# Fitting a helical minibinder to a DUF2808 protein

Charged and polar side chains are demanding partners: a binder that displaces their water must offer hydrogen bonds or opposite charges in return. This site, on a DUF2808 domain-containing protein from an unclassified Synechococcus, mixes such groups with aromatic rings and exposed backbone across its strands and loops. All structures and binding effects described here were computed, and none was measured.

Target sequence: MKTITLSITACSLLTCLAHDVAAKTIFITPPIEVKIHNPSSIEYQRNKTTLSIVVPENAGTPLESVALHQLPNIEAWNWGKAEPTVYLGEYSIRAKGIKNLAKTKRSISDRLITIQLIPAIEPGQQVNIVFRGSNPEASVYQWATKMTPFGENPITYDGPTLRLNVYEPDYFR

Starting binder, 83 residues: DELREILKSKQKFGELLQKLQDEFWDKYEKNGDFREAEELSYQFAHKYKNSPERLEKVEELYKEFKEDKSLEEMIEVLREFLQ

Modelled complex:
Amino acid sequence: MKTITLSITACSLLTCLAHDVAAKTIFITPPIEVKIHNPSSIEYQRNKTTLSIVVPENAGTPLESVALHQLPNIEAWNWGKAEPTVYLGEYSIRAKGIKNLAKTKRSISDRLITIQLIPAIEPGQQVNIVFRGSNPEASVYQWATKMTPFGENPITYDGPTLRLNVYEPDYFR
Amino acid sequence: DELREILKSKQKFGELLQKLQDEFWDKYEKNGDFREAEELSYQFAHKYKNSPERLEKVEELYKEFKEDKSLEEMIEVLREFLQ
């Protein structure tokens, strides 16, 4: 007499399925404190234009990049040939910054500069990006801003419009 | 259409001037008399920005710069443009 006990062993291999990346990366609280500083306001003079961005403590993601698109003007803003320098903390007119913490892509025809921060700027930090270029002819210069969070499938945030004034010197009057 | 040509001319002046200023600073910034030359370059730009000869003048200045002049020679060139 054979009694065969049939044991059904369900060998359930829990395969770690590759998680499909469907989530988009957004700023939970986007950087809304975006300012531009230029202590040298006279036409044609060398300048030290500084873009300052506060990444909120509750941003949810680091800041990877910022793009500036210049609004229509006769002249393009001169950001200078060298890559910008970068420092963290509050804006300071005397701060020089550190090299190799940003990479830029520039399109003169599109009036566009994109600044990638390496590493990305963590929530709760303020970044200052220092360009050494020159002022154009006296006028009003404006940029639309776009900021990209660090992460997969990033969704850009349209930031504030920035403005700088450039003036004629008084000594020609 | 004359207005359009003037605006194109002013845009080209600005573009060439920016290029010249960047190259000028790269070449001469470490020289002792650079501040004098820097000031003269600002005066050049201001004098010619509204001149009908603006492109001719900035192109002439750029050619002088490309002739491998010393800073002192470029100061004299700039002074001649400003006479």
């Amino acid at each position: 007499m054979k009694t065969i006990t049939l044991s059904i062993t369900a060998c359930s291999l829990l395969t770690c399925l590759a998680h499909d990346v469907a989530a988009k990366t957004i700023f939970i609280t986007p950087p809304i404190e975006v300012k531009i500083h230029n202590p040298s306001s006279i036409e044609y003079q060398r300048n030290k234009t500084t873009l300052s961005i506060v990444v909120p403590e509750n941003a949810g993601t680091p800041l990877e990049s910022v793009a500036l698109h210049q609004l229509p003007n006769i002249e393009a803003w001169n950001w200078g040939k060298a890559e910008p320098t970068v420092y963290l903390g509050e804006y300071s007119i005397r701060a020089k910054g550190i090299k190799n913490l940003a990479k830029t892509k520039r399109s003169i025809s599109d009036r566009l500069i994109t600044i990638q921060l390496i590493p990305a700027i963590e929530p709760g930090q303020q970044v200052n990006i220092v360009f050494r270029g020159s002022n154009p002819e006296a006028s009003v210069y404006q940029w639309a801003t776009k900021m990209t969070p660090f992460g997969e499938n990033p969704i850009t945030y349209d930031g504030p419009t920035l403005r700088l004034n450039v003036y004629e010197p008084d000594y020609f009057r | 259409d004359e207005l359009r040509e003037i605006l194109k001319s002013k845009q080209k002046f600005g573009e060439l001037l920016q290029k010249l200023q960047d190259e000028f600073w790269d070449k001469y910034e470490k020289n002792g008399d650079f501040r004098e030359a820097e000031e003269l370059s600002y005066q050049f730009a201001h004098k010619y920005k509204n001149s009908p000869e603006r492109l001719e003048k900035v192109e002439e200045l750029y050619k002088e710069f490309k002739e491998d002049k010393s800073l002192e020679e470029m100061i004299e060139v700039l002074r001649e443009f400003l006479q």

Each variant was built on the template, the best design at that point, and replaced it only by ranking higher. Mutations were always in the binder.

## 1. Positions 13 and 14

Phe13 to Pro was combined with Gly14 to Tyr in the first helix, where the old residues only grazed target Tyr44 and Glu75, respectively. Predicted affinity was far lower, and no reliable binding mode emerged. Proline may have disrupted the helix, or tyrosine may have crowded the interface.

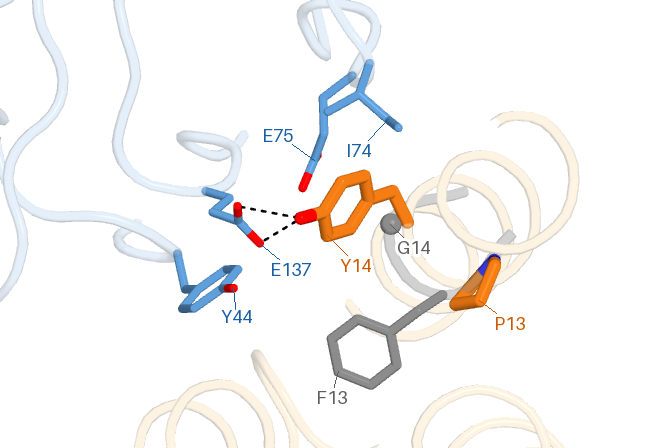
Phe13 to Pro and Gly14 to Tyr near target Tyr44, Ile74, Glu75 and Glu137, with old side chains gray, new ones orange and target residues blue. Each close-up shows one of several predicted models, with close polar atoms joined by dashes; the discussion ignores those that don't recur across predictions.

## 2. Position 18

Gln18 to Val replaced a first-helix residue that hydrogen-bonded to the backbone of target Ala76 and lay against Asn78. The variant ranked far lower and could not be placed with confidence. Valine cannot form side-chain hydrogen bonds, which probably suited this polar loop poorly.

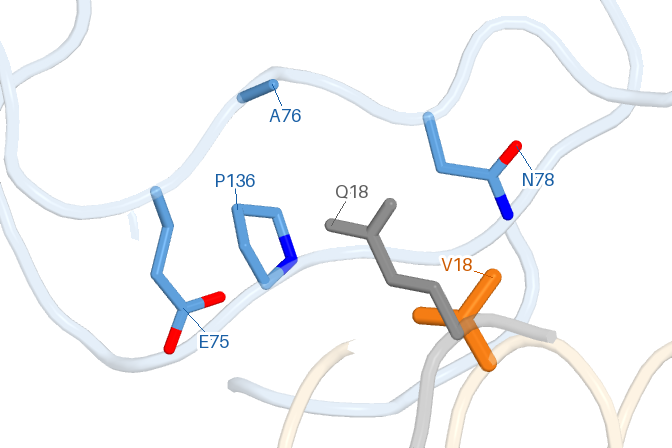
Gln18 to Val beside target Glu75, Ala76, Asn78 and Pro136.

## 3. Position 42

Tyr42 to Arg altered the second helix, where tyrosine rested on target Tyr44 and Gln45 and hydrogen-bonded to the backbone of target Arg46. Predicted binding was stronger, and this became the template. Arginine kept the packing but lost the hydrogen bond, so the contacts alone did not explain the gain.

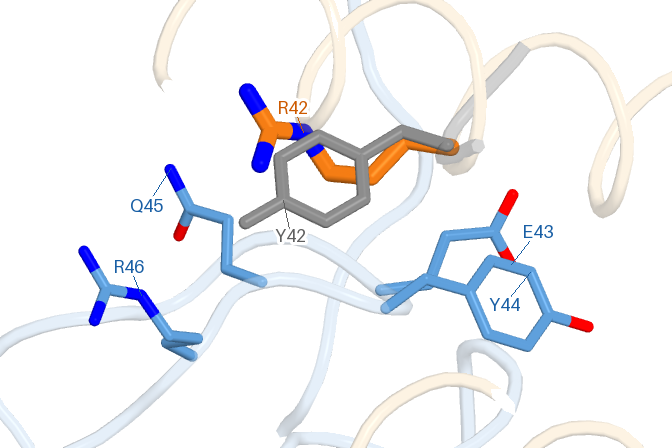
Tyr42 to Arg beside target Glu43, Tyr44, Gln45 and Arg46.

## 4. Positions 29 and 45

Glu29 to Arg changed a loop residue salt-bridged to target Arg46, while Ala45 to Ile changed a second-helix residue nestled against target Tyr44. The pair scored far below the template, with no dependable placement. Charge repulsion, crowding of the tyrosine, or both could have been responsible.

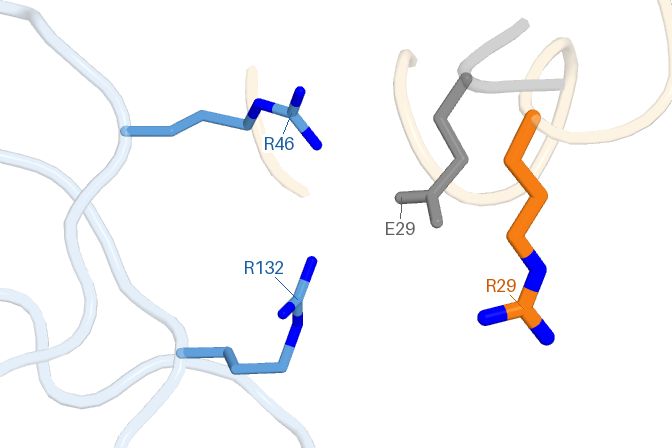
Glu29 to Arg near target Arg46 and Arg132, with the variant superimposed on the earlier pose.

## 5. Positions 22 and 45

Asp22 to Ser came with Ala45 to Leu. The first-helix aspartate hydrogen-bonded to target Asn78 and touched Lys81; the alanine met target Tyr44. Predicted binding was much weaker, and the docking was uncertain. Enlarging Ala45 was again a suspect, although removing an acid from a basic patch may also have mattered.

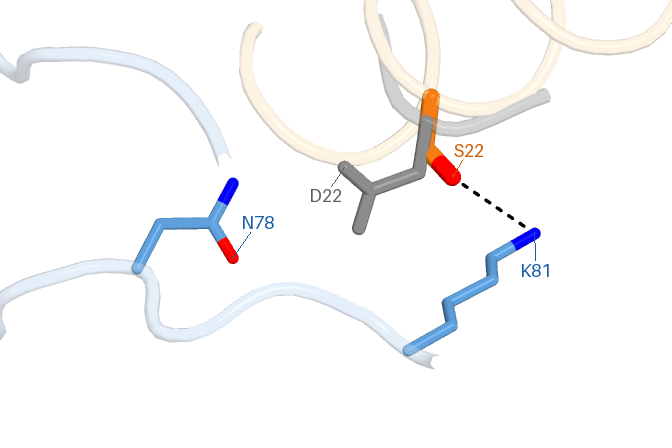
Asp22 to Ser near target Asn78 and Lys81.

## 6. Position 29

Glu29 to Gln kept the shape of the residue paired with target Arg46 but removed its charge. This was predicted to be harmful. Glutamine made no lasting target contact, binder Asp22 paired with Arg46 instead, and binder Trp25 lost touch with target Ser134. The negative charge apparently helped hold this arrangement.

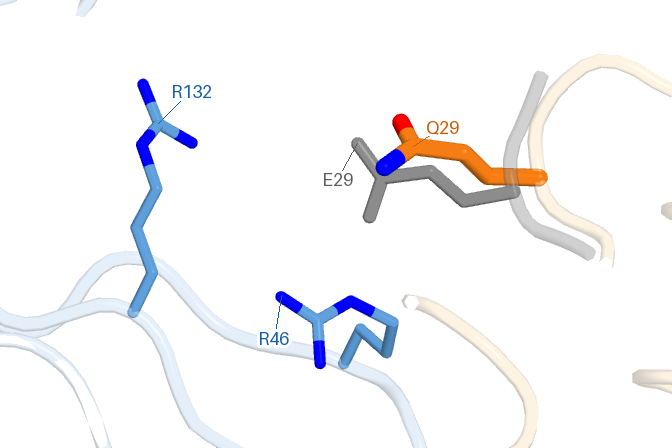
Glu29 to Gln near target Arg46 and Arg132.

## 7. Positions 29 and 45

Glu29 to Leu and Ala45 to Val changed the partners of target Arg46 and Tyr44, respectively. The variant ranked far lower, without a credible bound structure. Every enlargement of Ala45 had now accompanied a large predicted loss, suggesting limited room, but each had also come with the removal of an acid.

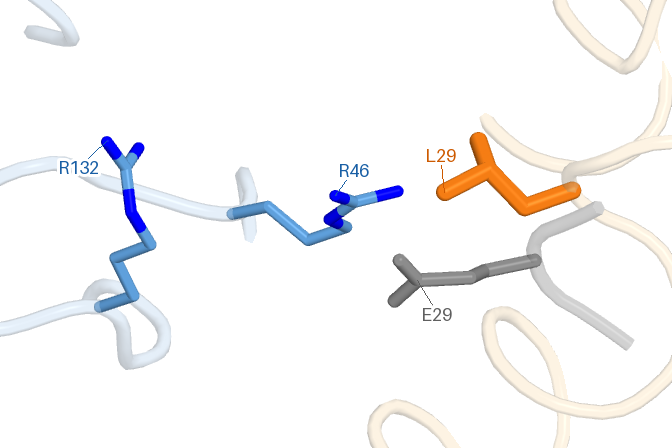
Glu29 to Leu near target Arg46 and Arg132.

## 8. Positions 18 and 22

Gln18 to Tyr and Asp22 to Val replaced residues hydrogen-bonded to the target's Ala76 backbone and Asn78, respectively. Predicted affinity was much lower, and the model found no convincing fit. A bulky ring and a nonpolar branch probably could not reproduce those polar contacts.

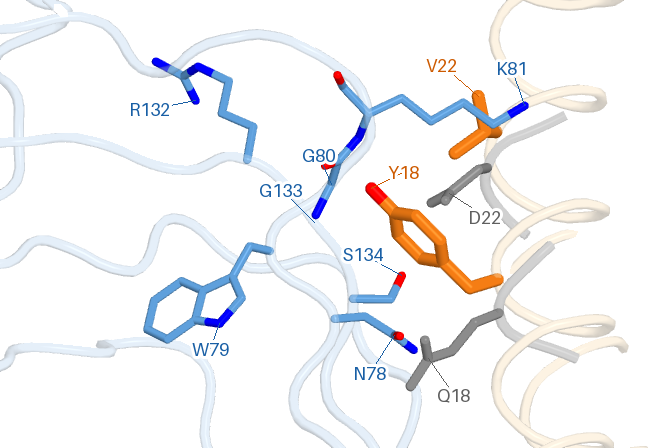
Gln18 to Tyr and Asp22 to Val amid target Asn78, Trp79, Gly80, Lys81, Arg132, Gly133 and Ser134.

## 9. Positions 10 and 11

Lys10 to Thr was paired with Gln11 to Met in the first helix. The lysine contacted target Ile74 and salt-bridged to Glu137; the glutamine merely brushed target Ile74 and Arg111. The result scored well below the template. Both new residues touched Ile74, but the salt bridge vanished, suggesting that nonpolar contact did not compensate here.

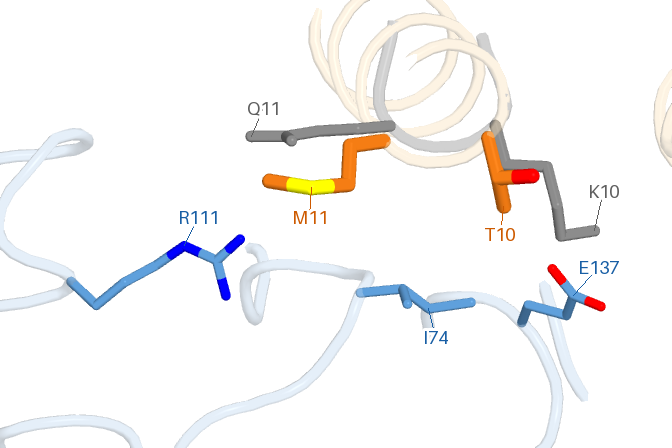
Lys10 to Thr and Gln11 to Met near target Ile74, Arg111 and Glu137.

## 10. Positions 32 and 46

Gly32 to Pro changed a loop residue with no steady target partner. Alongside it, His46 to Arg changed a second-helix residue that hydrogen-bonded to target Glu43 and leaned on Tyr171. Predicted affinity was higher, and both mutations entered the template.

The new arginine salt-bridged to target Glu43 and lay against Tyr44 and Pro169, while Pro32 made no lasting target contact. Binder Lys10, Gln21 and Trp25 lost their respective links to target Glu137, Tyr44 and Ser134. Better charge pairing or a stiffer loop may have outweighed those losses; the mutations were not tested separately.

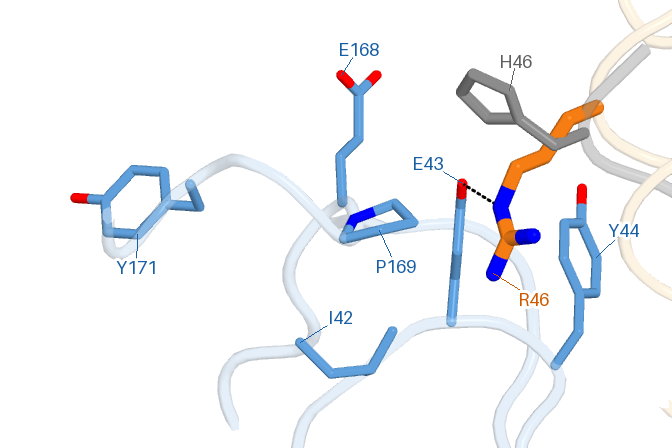
His46 to Arg among target Ile42, Glu43, Tyr44, Glu168, Pro169 and Tyr171.

## 11. Positions 23 and 79

Glu23 to Asp shortened a first-helix residue that skimmed target Lys81, and Arg79 to Lys changed a fourth-helix residue outside the interface. Together they were predicted to be harmless but no help, so the template stayed. Asp23 gained a salt bridge to target Lys81, while binder Lys10 left target Ile74, perhaps an even trade.

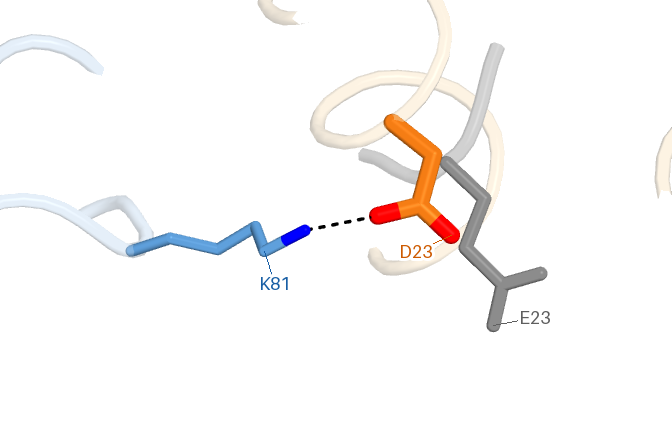
Glu23 to Asp beside target Lys81.

## 12. Positions 25 and 26

Trp25 to Gln and Asp26 to Trp changed the end of the first helix, where tryptophan lay against target Arg46 and aspartate paired with target Lys81. Predicted binding was far weaker, with no trustworthy pose. Aromatic rings and acids both suit basic side chains, and losing either could have been costly.

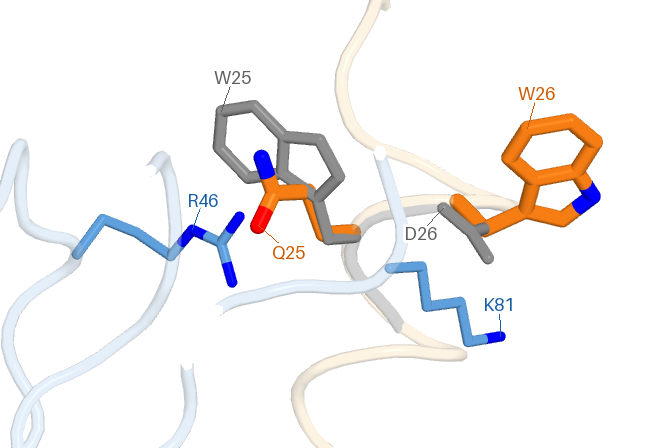
Trp25 to Gln and Asp26 to Trp near target Arg46 and Lys81, with the variant superimposed on the earlier pose.

## 13. Positions 23 and 26

Glu23 to Asp returned, now with Asp26 to Glu. The old residues respectively grazed and salt-bridged target Lys81. The variant ranked about level and was not kept. Both new acids paired with that lysine, and binder Gln21 regained its hydrogen bond to the target's Tyr44 backbone. Extra polar contacts evidently did not guarantee a gain.

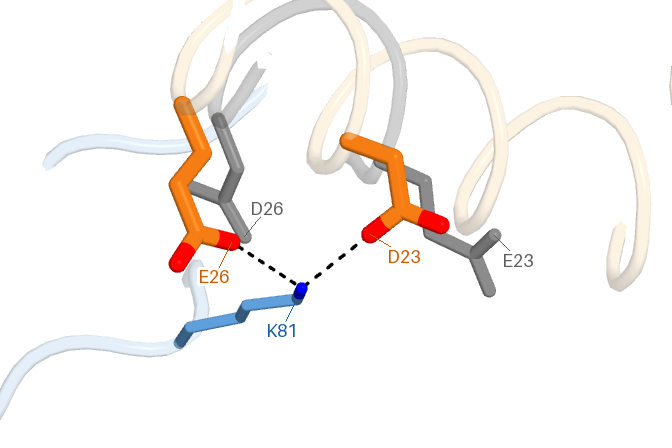
Glu23 to Asp and Asp26 to Glu beside target Lys81.

## 14. Positions 18 and 22

Gln18 to Thr was combined with Asp22 to Trp. The glutamine engaged the target's Ala76 backbone and Asn78; the aspartate now bridged to target Arg46 and hydrogen-bonded to Asn78. The pair scored above the template and replaced it.

The binder shifted. Thr18 hydrogen-bonded to target Asn78 and Ser134, which the similarly shaped valine could not have done. Trp22 spread across target Arg46, Asn47, Lys48 and Arg132 and hydrogen-bonded to the Gly133 backbone. Binder Asp26 switched from target Lys81 to Arg132, and the backbone of binder Gly14 reached target Asn78, while binder Lys10 and Leu17 lost packing contacts. A small hydroxyl and a broad ring seemed to suit the new position together.

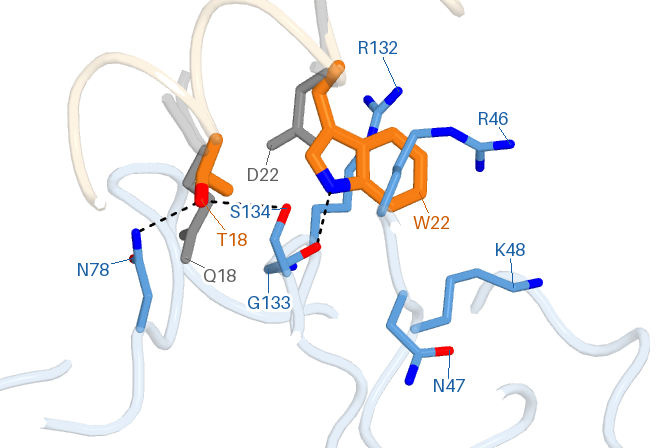
Gln18 to Thr and Asp22 to Trp among target Arg46, Asn47, Lys48, Asn78, Arg132, Gly133 and Ser134, with the earlier binder superimposed on the variant's pose.

## 15. Positions 22 and 23

Trp22 to Asp removed the ring from the target's Arg46–Arg132 patch, and Glu23 to Asp changed a residue now without a steady partner. Predicted affinity was far lower. The binder moved again: Asp22 and Asp23 salt-bridged to target Arg46 and Lys81, respectively, but Thr18 lost its hydrogen bond to target Asn78. Because both earlier variants carrying Asp23 had been neutral, losing tryptophan was the likelier cause.

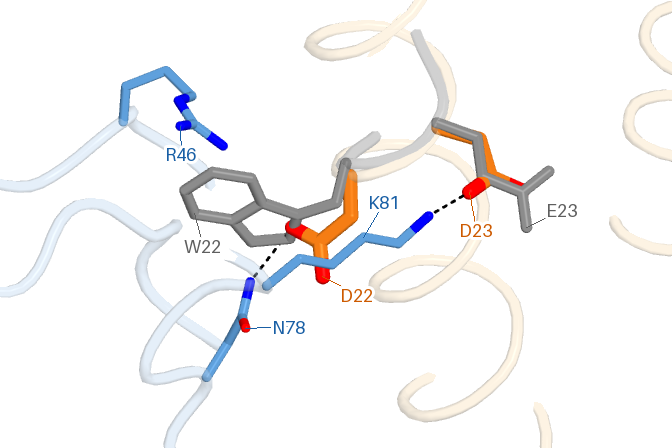
Trp22 to Asp and Glu23 to Asp near target Arg46, Asn78 and Lys81, with the earlier binder superimposed on the variant's pose.

## 16. Positions 11 and 39

Gln11 to Gly and Glu39 to Leu replaced a first-helix residue touching target Ile108 and a second-helix residue hydrogen-bonded to target Tyr171. The variant ranked much lower. Neither replacement held a target contact, and the binder shifted, breaking hydrogen bonds from its Gly14 and Glu38 to target Asn78 and Gln45. The old residues may have steadied the interface's edges.

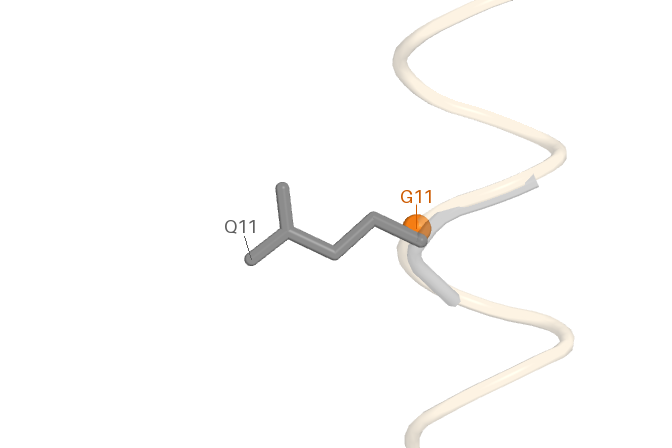
Gln11 to Gly, with the earlier binder superimposed on the variant's pose and no target residue close enough to draw.

## 17. Positions 7 and 34

Leu7 to Met altered a first-helix contact with target Ile74, and Phe34 to Pro changed a second-helix residue that only brushed target Arg46. The pair was predicted to be very harmful, leaving the placement unresolved. Proline may have disturbed the fold, though methionine's share was unknown.

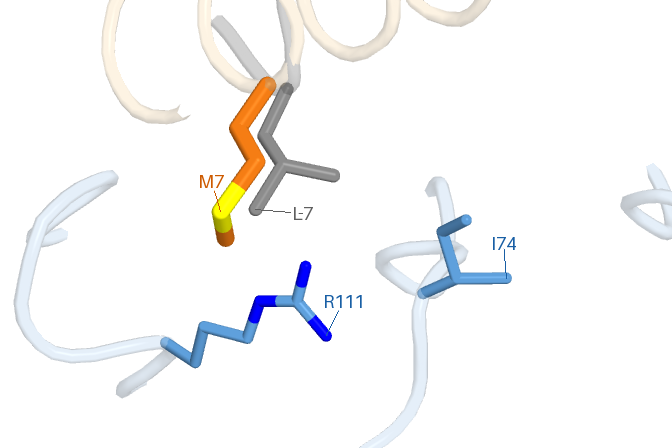
Leu7 to Met near target Ile74 and Arg111, with the variant superimposed on the earlier pose.

## What the predictions favor

The best design was variant 14, carrying Gln18 to Thr, Asp22 to Trp, Gly32 to Pro, Tyr42 to Arg and His46 to Arg. It ranked far above the start, with a confidently modelled interface.

Final sequence: DELREILKSKQKFGELLTKLQWEFWDKYEKNPDFREAEELSRQFARKYKNSPERLEKVEELYKEFKEDKSLEEMIEVLREFLQ

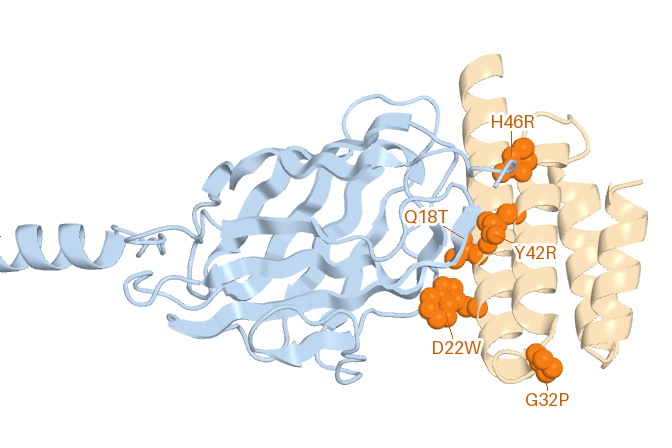
The final complex, with the target pale blue, the binder pale orange and side chains that differ from the start as orange spheres.

On the binder's first helix, the predictions favored a small hydrogen-bonding residue at 18, facing target Asn78 and Ser134, together with tryptophan at 22 across the basic strand surface. Binder Trp25 covered target Arg46, Asp26 paired with target Arg132, and Leu7 and Gln11 met target Ile74 and Ile108.

On the second helix, they favored arginine at 42 against target Tyr44 and Gln45, and arginine at 46, introduced with Pro32, opposite target Glu43. Binder Ala45 and Lys49 also contacted target Tyr44, while Glu38 and Glu39 supplied hydrogen bonds to target Gln45 and Tyr171.

The clearest things to avoid were valine at 18 and neutralizing Glu29, both tested alone on earlier templates. Paired mutations also cautioned against enlarging Ala45, putting proline in helices, and trading the ring at 22 for more salt bridges.